The target was an RNA recognition motif-containing protein from Chitinophagaceae, possibly a single domain of it.

Target sequence: MTIQVHNLSADMTDRQLRKIFETFGVVVTATVSRNQFNGRSNRHGLVEMLKLADGENAINSLDRSIIDGKIISVSVSNEY

Starting nanobody (VHH), numbered sequentially along the chain: EVQLVESGGGLVQAGGSLRLSCVASGIILGNSSYAWYRQPPGNERDWVATILANLTWYADSVKGRFTVSRDNAKNTLYLQMNSLEPEDTATYYCWDKRYEIWGQGTLVTVSS

The two are predicted to dock like this:
Amino acid sequence: MTIQVHNLSADMTDRQLRKIFETFGVVVTATVSRNQFNGRSNRHGLVEMLKLADGENAINSLDRSIIDGKIISVSVSNEY
Amino acid sequence: EVQLVESGGGLVQAGGSLRLSCVASGIILGNSSYAWYRQPPGNERDWVATILANLTWYADSVKGRFTVSRDNAKNTLYLQMNSLEPEDTATYYCWDKRYEIWGQGTLVTVSS
Repeated sequence: MTIQVHNLSADMTDRQLRKIFETFGVVVTATVSRNQFNGRSNRHGLVEMLKLADGENAINSLDRSIIDGKIISVSVSNEY
Repeated sequence: EVQLVESGGGLVQAGGSLRLSCVASGIILGNSSYAWYRQPPGNERDWVATILANLTWYADSVKGRFTVSRDNAKNTLYLQMNSLEPEDTATYYCWDKRYEIWGQGTLVTVSS
């Protein structure tokens, strides 16, 4: 299951994003989207979780949570 | 019945410390996101701190002075407040994001 996260703090790193989702299960990948020229965060992340149920639990627990002062949006990412 | 009950508020002089407790009942504290908020008199409810497992985040106004923690054996969240200032005067609430529940609040008054 691939999960999208919006409105991350500018300081959020890949490692921190991974740690947040590892609370809910095995994380395959966790990546903060960044500008390729200056490395600044686009404040958007993608997380791939191994188990569907763990991803659903993460969305349920995290969507509209306040993390580092930002109300994050967490939802399924099924872009084709 | 799922409840969060805050306690530990009171009157304290500036520079003092208090520890607030938030006891959960009807649920066991899990991997949810838990937060402390405060509502100063006549103002909106403001975010103070978040805890997710062992990860914590703090508002800039309280960073370095407040510490959020949890004791799973007692099914309790804590907010340790040090170096209190009159601006910290508010009703403090705990919040469970997964169940979307608030506690009743506990009043903290910091006198100058």

All structures and outcomes here were computed rather than measured, with each effect judged by comparing predicted interfaces.

## S33Q

S33Q, in the nanobody's CDR1, ranked lower than the starting design. The serine had only grazed target S61 and S65, and with glutamine the complex could not be modelled reliably. The longer side chain may have lacked room. The starting design remained the template, the best design so far and the basis for the next swap.

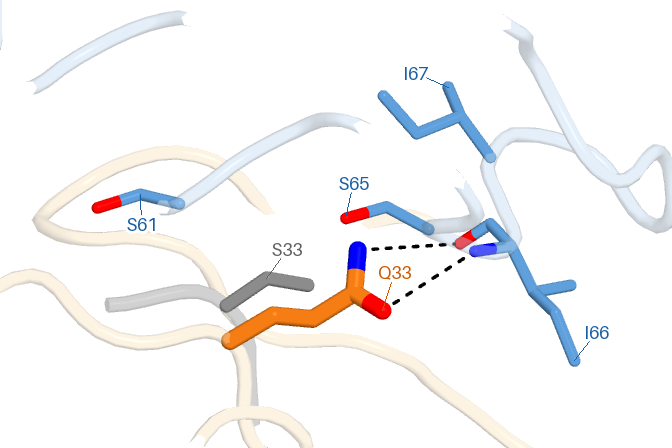
S33Q beside target S61, S65, I66 and I67, with the old side chain gray, the new one orange and target residues blue. Throughout, dashed lines are the polar contacts of just the one model drawn; the text counts only contacts that most of the models share.

## K97Q

Predicted affinity was much higher with K97Q in CDR3. The lysine had hydrogen-bonded to the backbone of target D63 and packed against target R64 and S65, but its positive charge lay close to that of R64. Neutral glutamine kept the bond and the packing, so the gain probably came from relieving repulsion. This variant became the template.

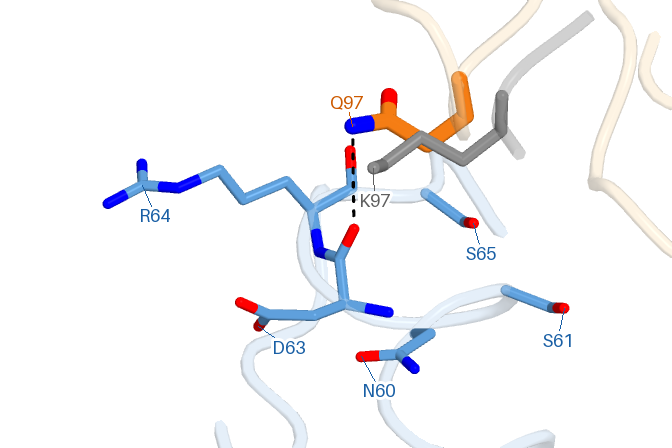
K97Q with target D63, R64 and S65.

## L52A

L52A, in CDR2, was expected to reduce affinity sharply. The leucine had rested on target I20, F24 and L62, a hydrophobic patch formed by helical residues. Alanine gave no dependable pose, plausibly because its methyl group could not cover that patch.

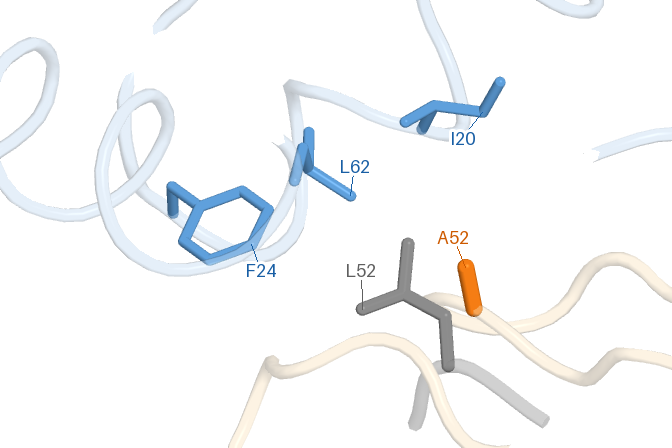
L52A with target I20, F24 and L62.

## S32G+S33V+N54H

S32G+S33V+N54H ranked higher and was carried forward as the template. In CDR1, S32 had skimmed target S61, whereas glycine made no steady contact. S33, which in the previous template hydrogen-bonded to target S65, gave way to a valine that packed against it. CDR2 position 54 had no lasting contact with either side chain.

Elsewhere, binder N31, L52 and Q97 lost packing against target F24, L62 and R64, respectively. Compact valine may have suited the surface at S65, but the contacts did not clearly explain the gain, and no single swap could be credited.

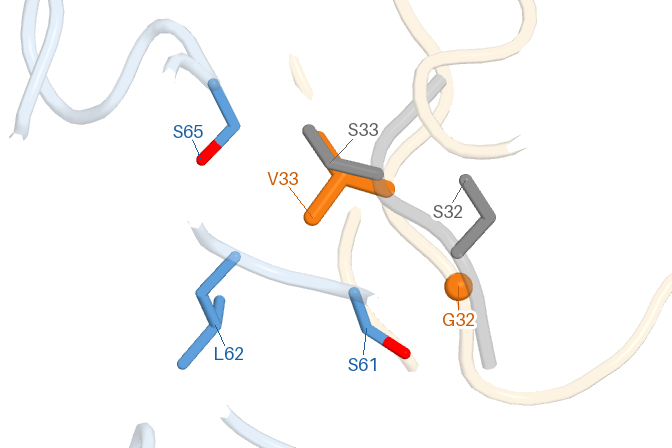
S33V and S32G near target S61, L62 and S65.

## N31V

N31V left predicted affinity essentially unchanged and was not kept. The CDR1 asparagine had brushed target T23 and F24, while valine packed against F24. This hydrophobic contact apparently added little.

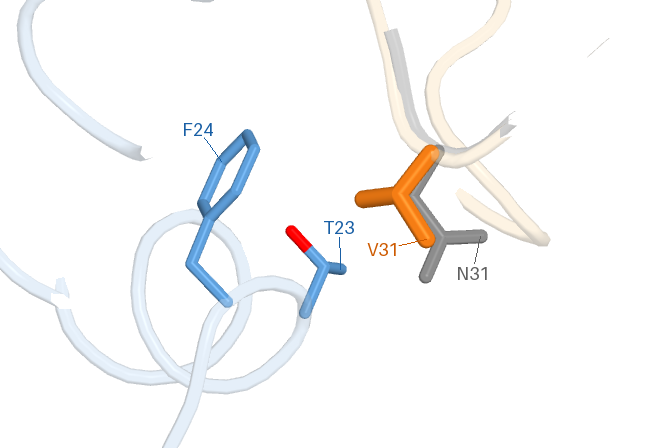
N31V next to target T23 and F24.

## W57R

The CDR2 variant W57R ranked far below the template. Tryptophan had lain across target I20, I67 and D68, linking a helix to a strand and its adjoining loop. Arginine might have paired with D68, yet no reliable complex emerged. The broad ring was probably needed to cover the isoleucines.

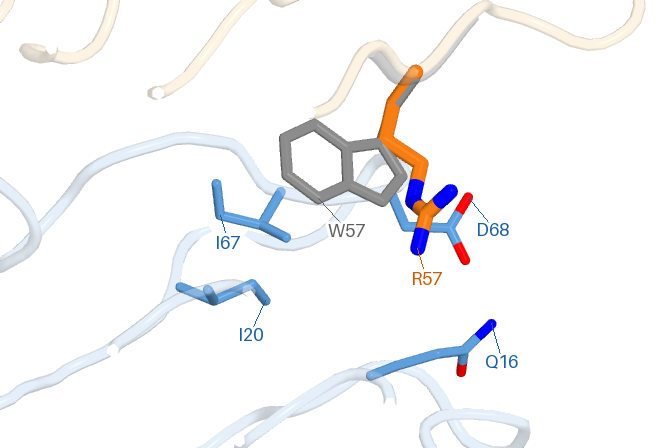
W57R laid onto the template's pose, with target Q16, I20, I67 and D68.

## T50Q

Predicted affinity was far lower with T50Q. This CDR2 threonine had hydrogen-bonded to the backbone of target I66, in a strand. Glutamine can also form hydrogen bonds, but its placement on the target was uncertain. Its polar group likely reached too far for a spot that suited a short hydroxyl side chain.

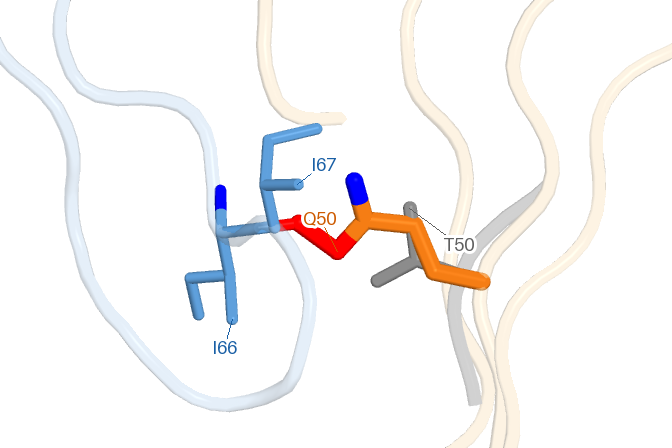
T50Q beside target I66 and I67.

## Q97S

Q97S ranked about level with the template, which retained glutamine. Both residues packed against target S65, but serine hydrogen-bonded to the backbone of target S61 instead of D63. Binder N31, Y37 and R98 also gained packing against target F24, I66 and S61, respectively, with no net benefit. Position 97 seemed to tolerate neutral polar residues of different lengths.

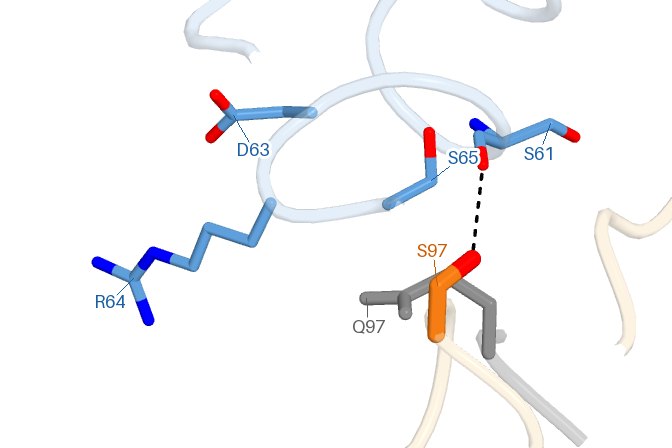
Q97S with target S61, D63, R64 and S65.

## N31W+L52M+L55T

Together, N31W+L52M+L55T were expected to reduce affinity greatly. Binder N31 had lightly touched target T23 and F24, L52 had packed against target I20, T23 and F24, and L55 in CDR2 against target K19 and I20. The variant had no trustworthy pose. Replacing both leucines may have spoiled the fit to this helix, though the bulky tryptophan could also have interfered.

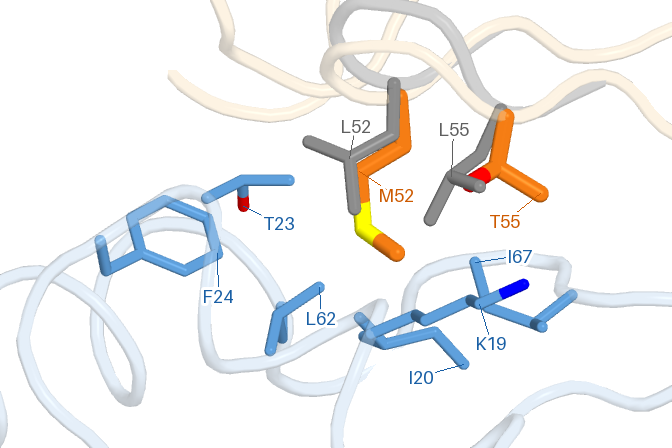
L52M and L55T laid onto the template's pose, near target K19, I20, T23 and F24.

## T50R+A53P+L55A

T50R+A53P+L55A, all in CDR2, ranked much lower. The template had used T50 to bond to the backbone of target I66, A53 to pack on target T23, and L55 to cover target K19 and I20. The variant could not be placed with confidence. Arginine's length, proline's constraint on the loop and alanine's smaller surface were all possible causes.

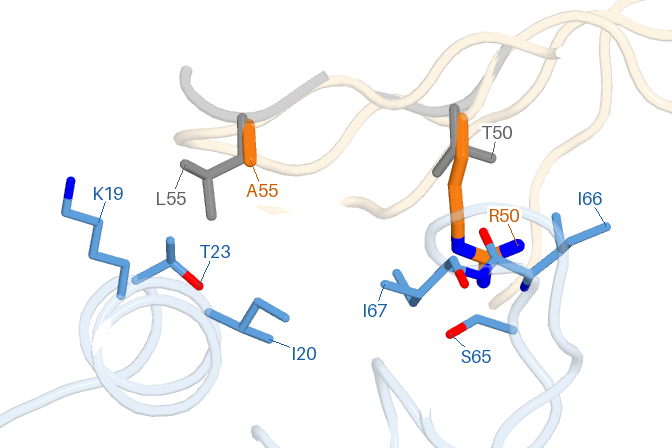
T50R and L55A laid onto the template's pose, near target K19, I20, I66 and I67.

## R98W

With R98W in CDR3, predicted affinity was lower. Arginine had made only glancing contact with target N57 and S61, whereas tryptophan packed against target N60 and S61. The added packing did not account for the decline, although an aromatic ring may have been a poor match for these polar residues.

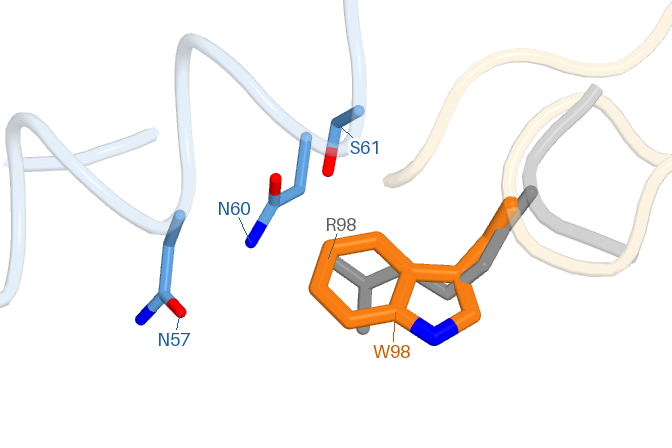
R98W with target N57, N60 and S61.

## L55N

L55N was expected to reduce affinity steeply. Leucine had packed against target K19 and I20, and asparagine yielded no credible pose. Since the two side chains are similar in size, the result suggested a need for nonpolar surface against the isoleucine and, presumably, the lysine's hydrocarbon stem.

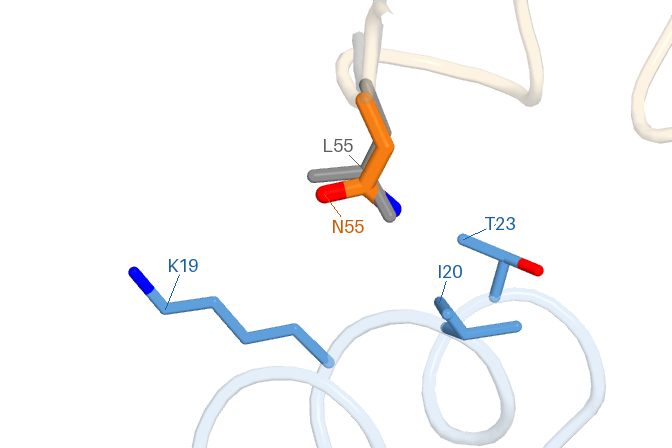
L55N beside target K19, I20 and T23.

## Q97H

Q97H was expected to enhance affinity, and it entered the template. Glutamine had hydrogen-bonded to the backbone of target D63 and packed against target S65. Histidine preserved these contacts, added a bond to the S65 backbone and restored packing against target R64. Its mostly uncharged ring likely offered polar atoms and a flat surface without lysine's repulsion.

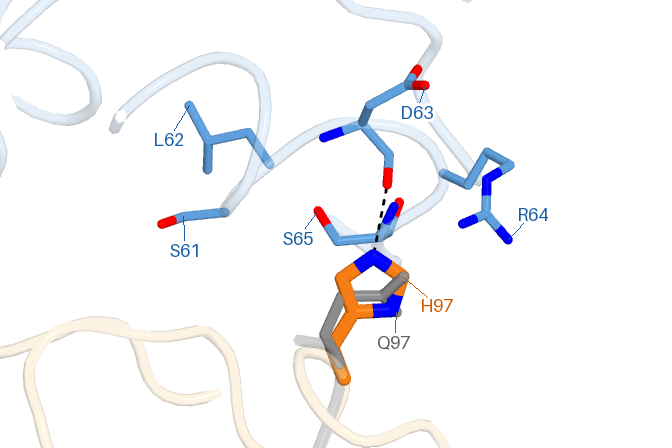
Q97H with target D63, R64 and S65.

## A35F+L52V+W57I

Predicted affinity dropped far below the template's with A35F+L52V+W57I. A35 in CDR1 had just reached target I66, while binder L52 had covered target I20, T23 and F24, and W57 target I20, I67 and D68. No convincing complex was predicted, although all the new residues were hydrophobic. Shape probably mattered too: valine and isoleucine offered less surface, and phenylalanine may have crowded the strand.

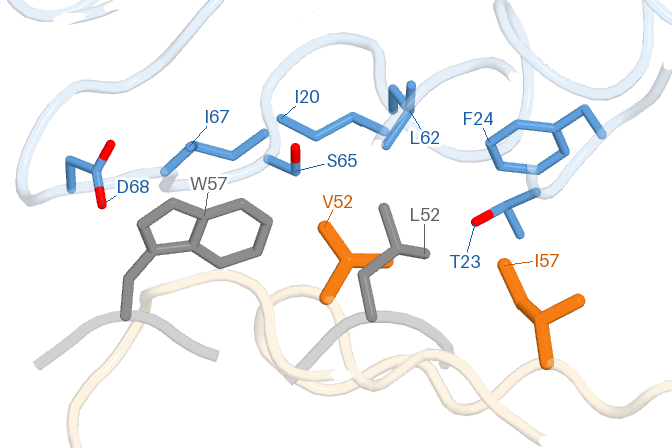
L52V and W57I near target I20, T23, F24, I67 and D68.

## L52Y+A53T+H97W

The variant L52Y+A53T+H97W ranked far lower. Binder L52 had sat on target I20, T23 and F24, with A53 grazing T23, and H97 had bonded to the backbone of target D63 and S65. Every swap added bulk, so crowding was a plausible reason for the unreliable pose, but the site responsible could not be identified.

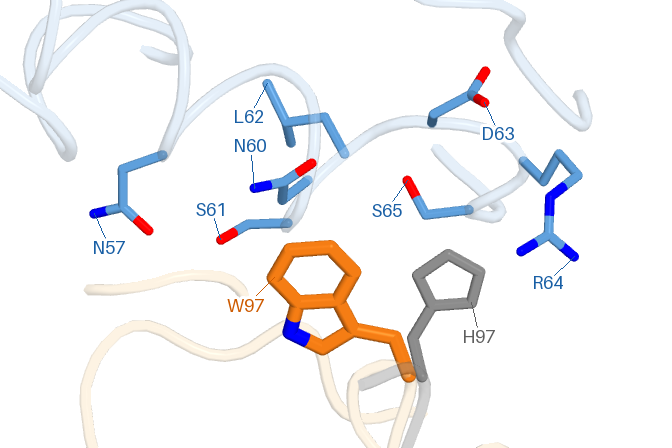
H97W laid onto the template's pose, near target D63, R64 and S65.

## G32N+V33S+H97R

G32N+V33S+H97R gave a much lower predicted affinity. Binder G32 had made no steady contact, V33 had packed on target S65, and H97 had lain against target R64 and S65. The variant's pose was uncertain. Arginine would have returned a positive charge to the vicinity of R64, though the CDR1 swaps may have contributed.

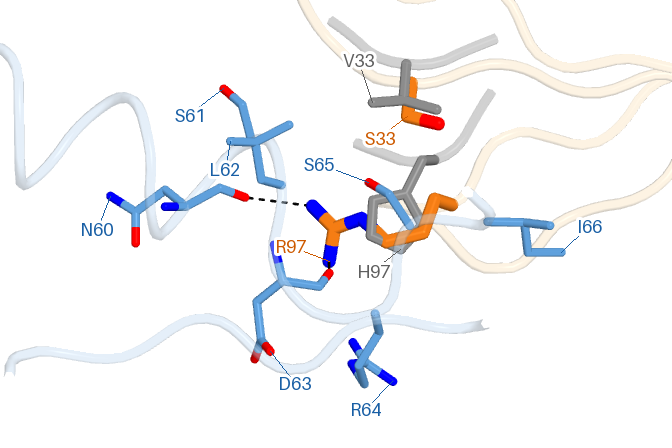
H97R and V33S near target D63, R64 and S65.

## V33Q+Y34L+H97K

V33Q+Y34L+H97K ranked far beneath the template, with no dependable pose. It replaced the valine on target S65, the histidine bonded to the backbone of target D63 and S65, and a CDR1 tyrosine with no lasting target contact. Q33 and K97 had each compared poorly earlier, which suggested crowding and repulsion, but an effect of Y34L on the nanobody's fold could not be excluded.

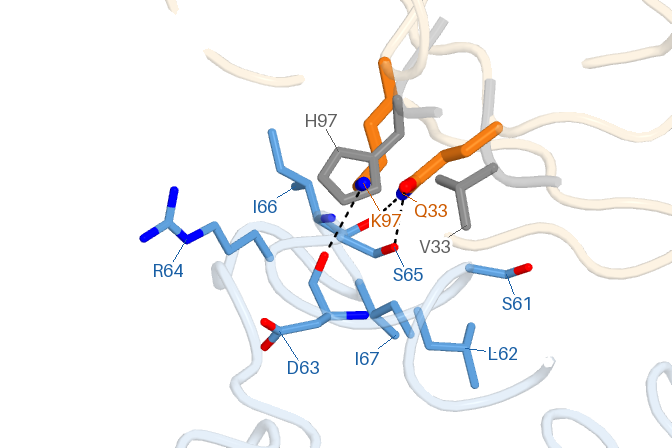
H97K and V33Q near target R64, S65, I66 and I67.

## The final design

The best design carried S32G+S33V+N54H+K97H relative to the start. It ranked far higher than the starting nanobody, and its interface was predicted with confidence.

Final sequence: EVQLVESGGGLVQAGGSLRLSCVASGIILGNGVYAWYRQPPGNERDWVATILAHLTWYADSVKGRFTVSRDNAKNTLYLQMNSLEPEDTATYYCWDHRYEIWGQGTLVTVSS

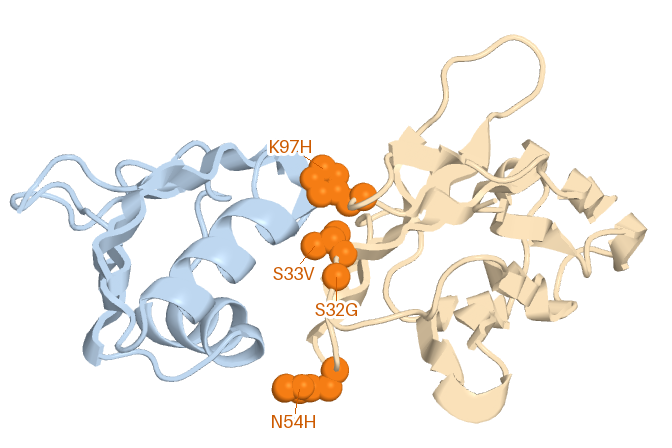
The final complex, with the target pale blue, the binder pale orange and side chains that differ from the start as orange spheres.

## What the predictions favored

On the target's helical surface at K19, I20, T23 and F24, the predictions favored leucines at binder positions 52 and 55, with the broad ring of W57 bridging target I20 to I67 and D68. Along the target's strand, they favored a short hydroxyl side chain at binder position 50, bonded to the I66 backbone. At binder position 97 they preferred a neutral polar residue, with histidine the best of those tried.

Binder V33 sat on target S65, although its benefit was never isolated, and position 31 accepted asparagine or valine. Framework W47 packed against target I66, D68 and G69, and CDR3 E100 formed a salt bridge with target R64, but neither binder residue was varied.

The predictions argued against positive charge beside target R64, long side chains at binder positions 33 and 50, tryptophan at 98, and smaller or more polar replacements at 52, 55 and 57.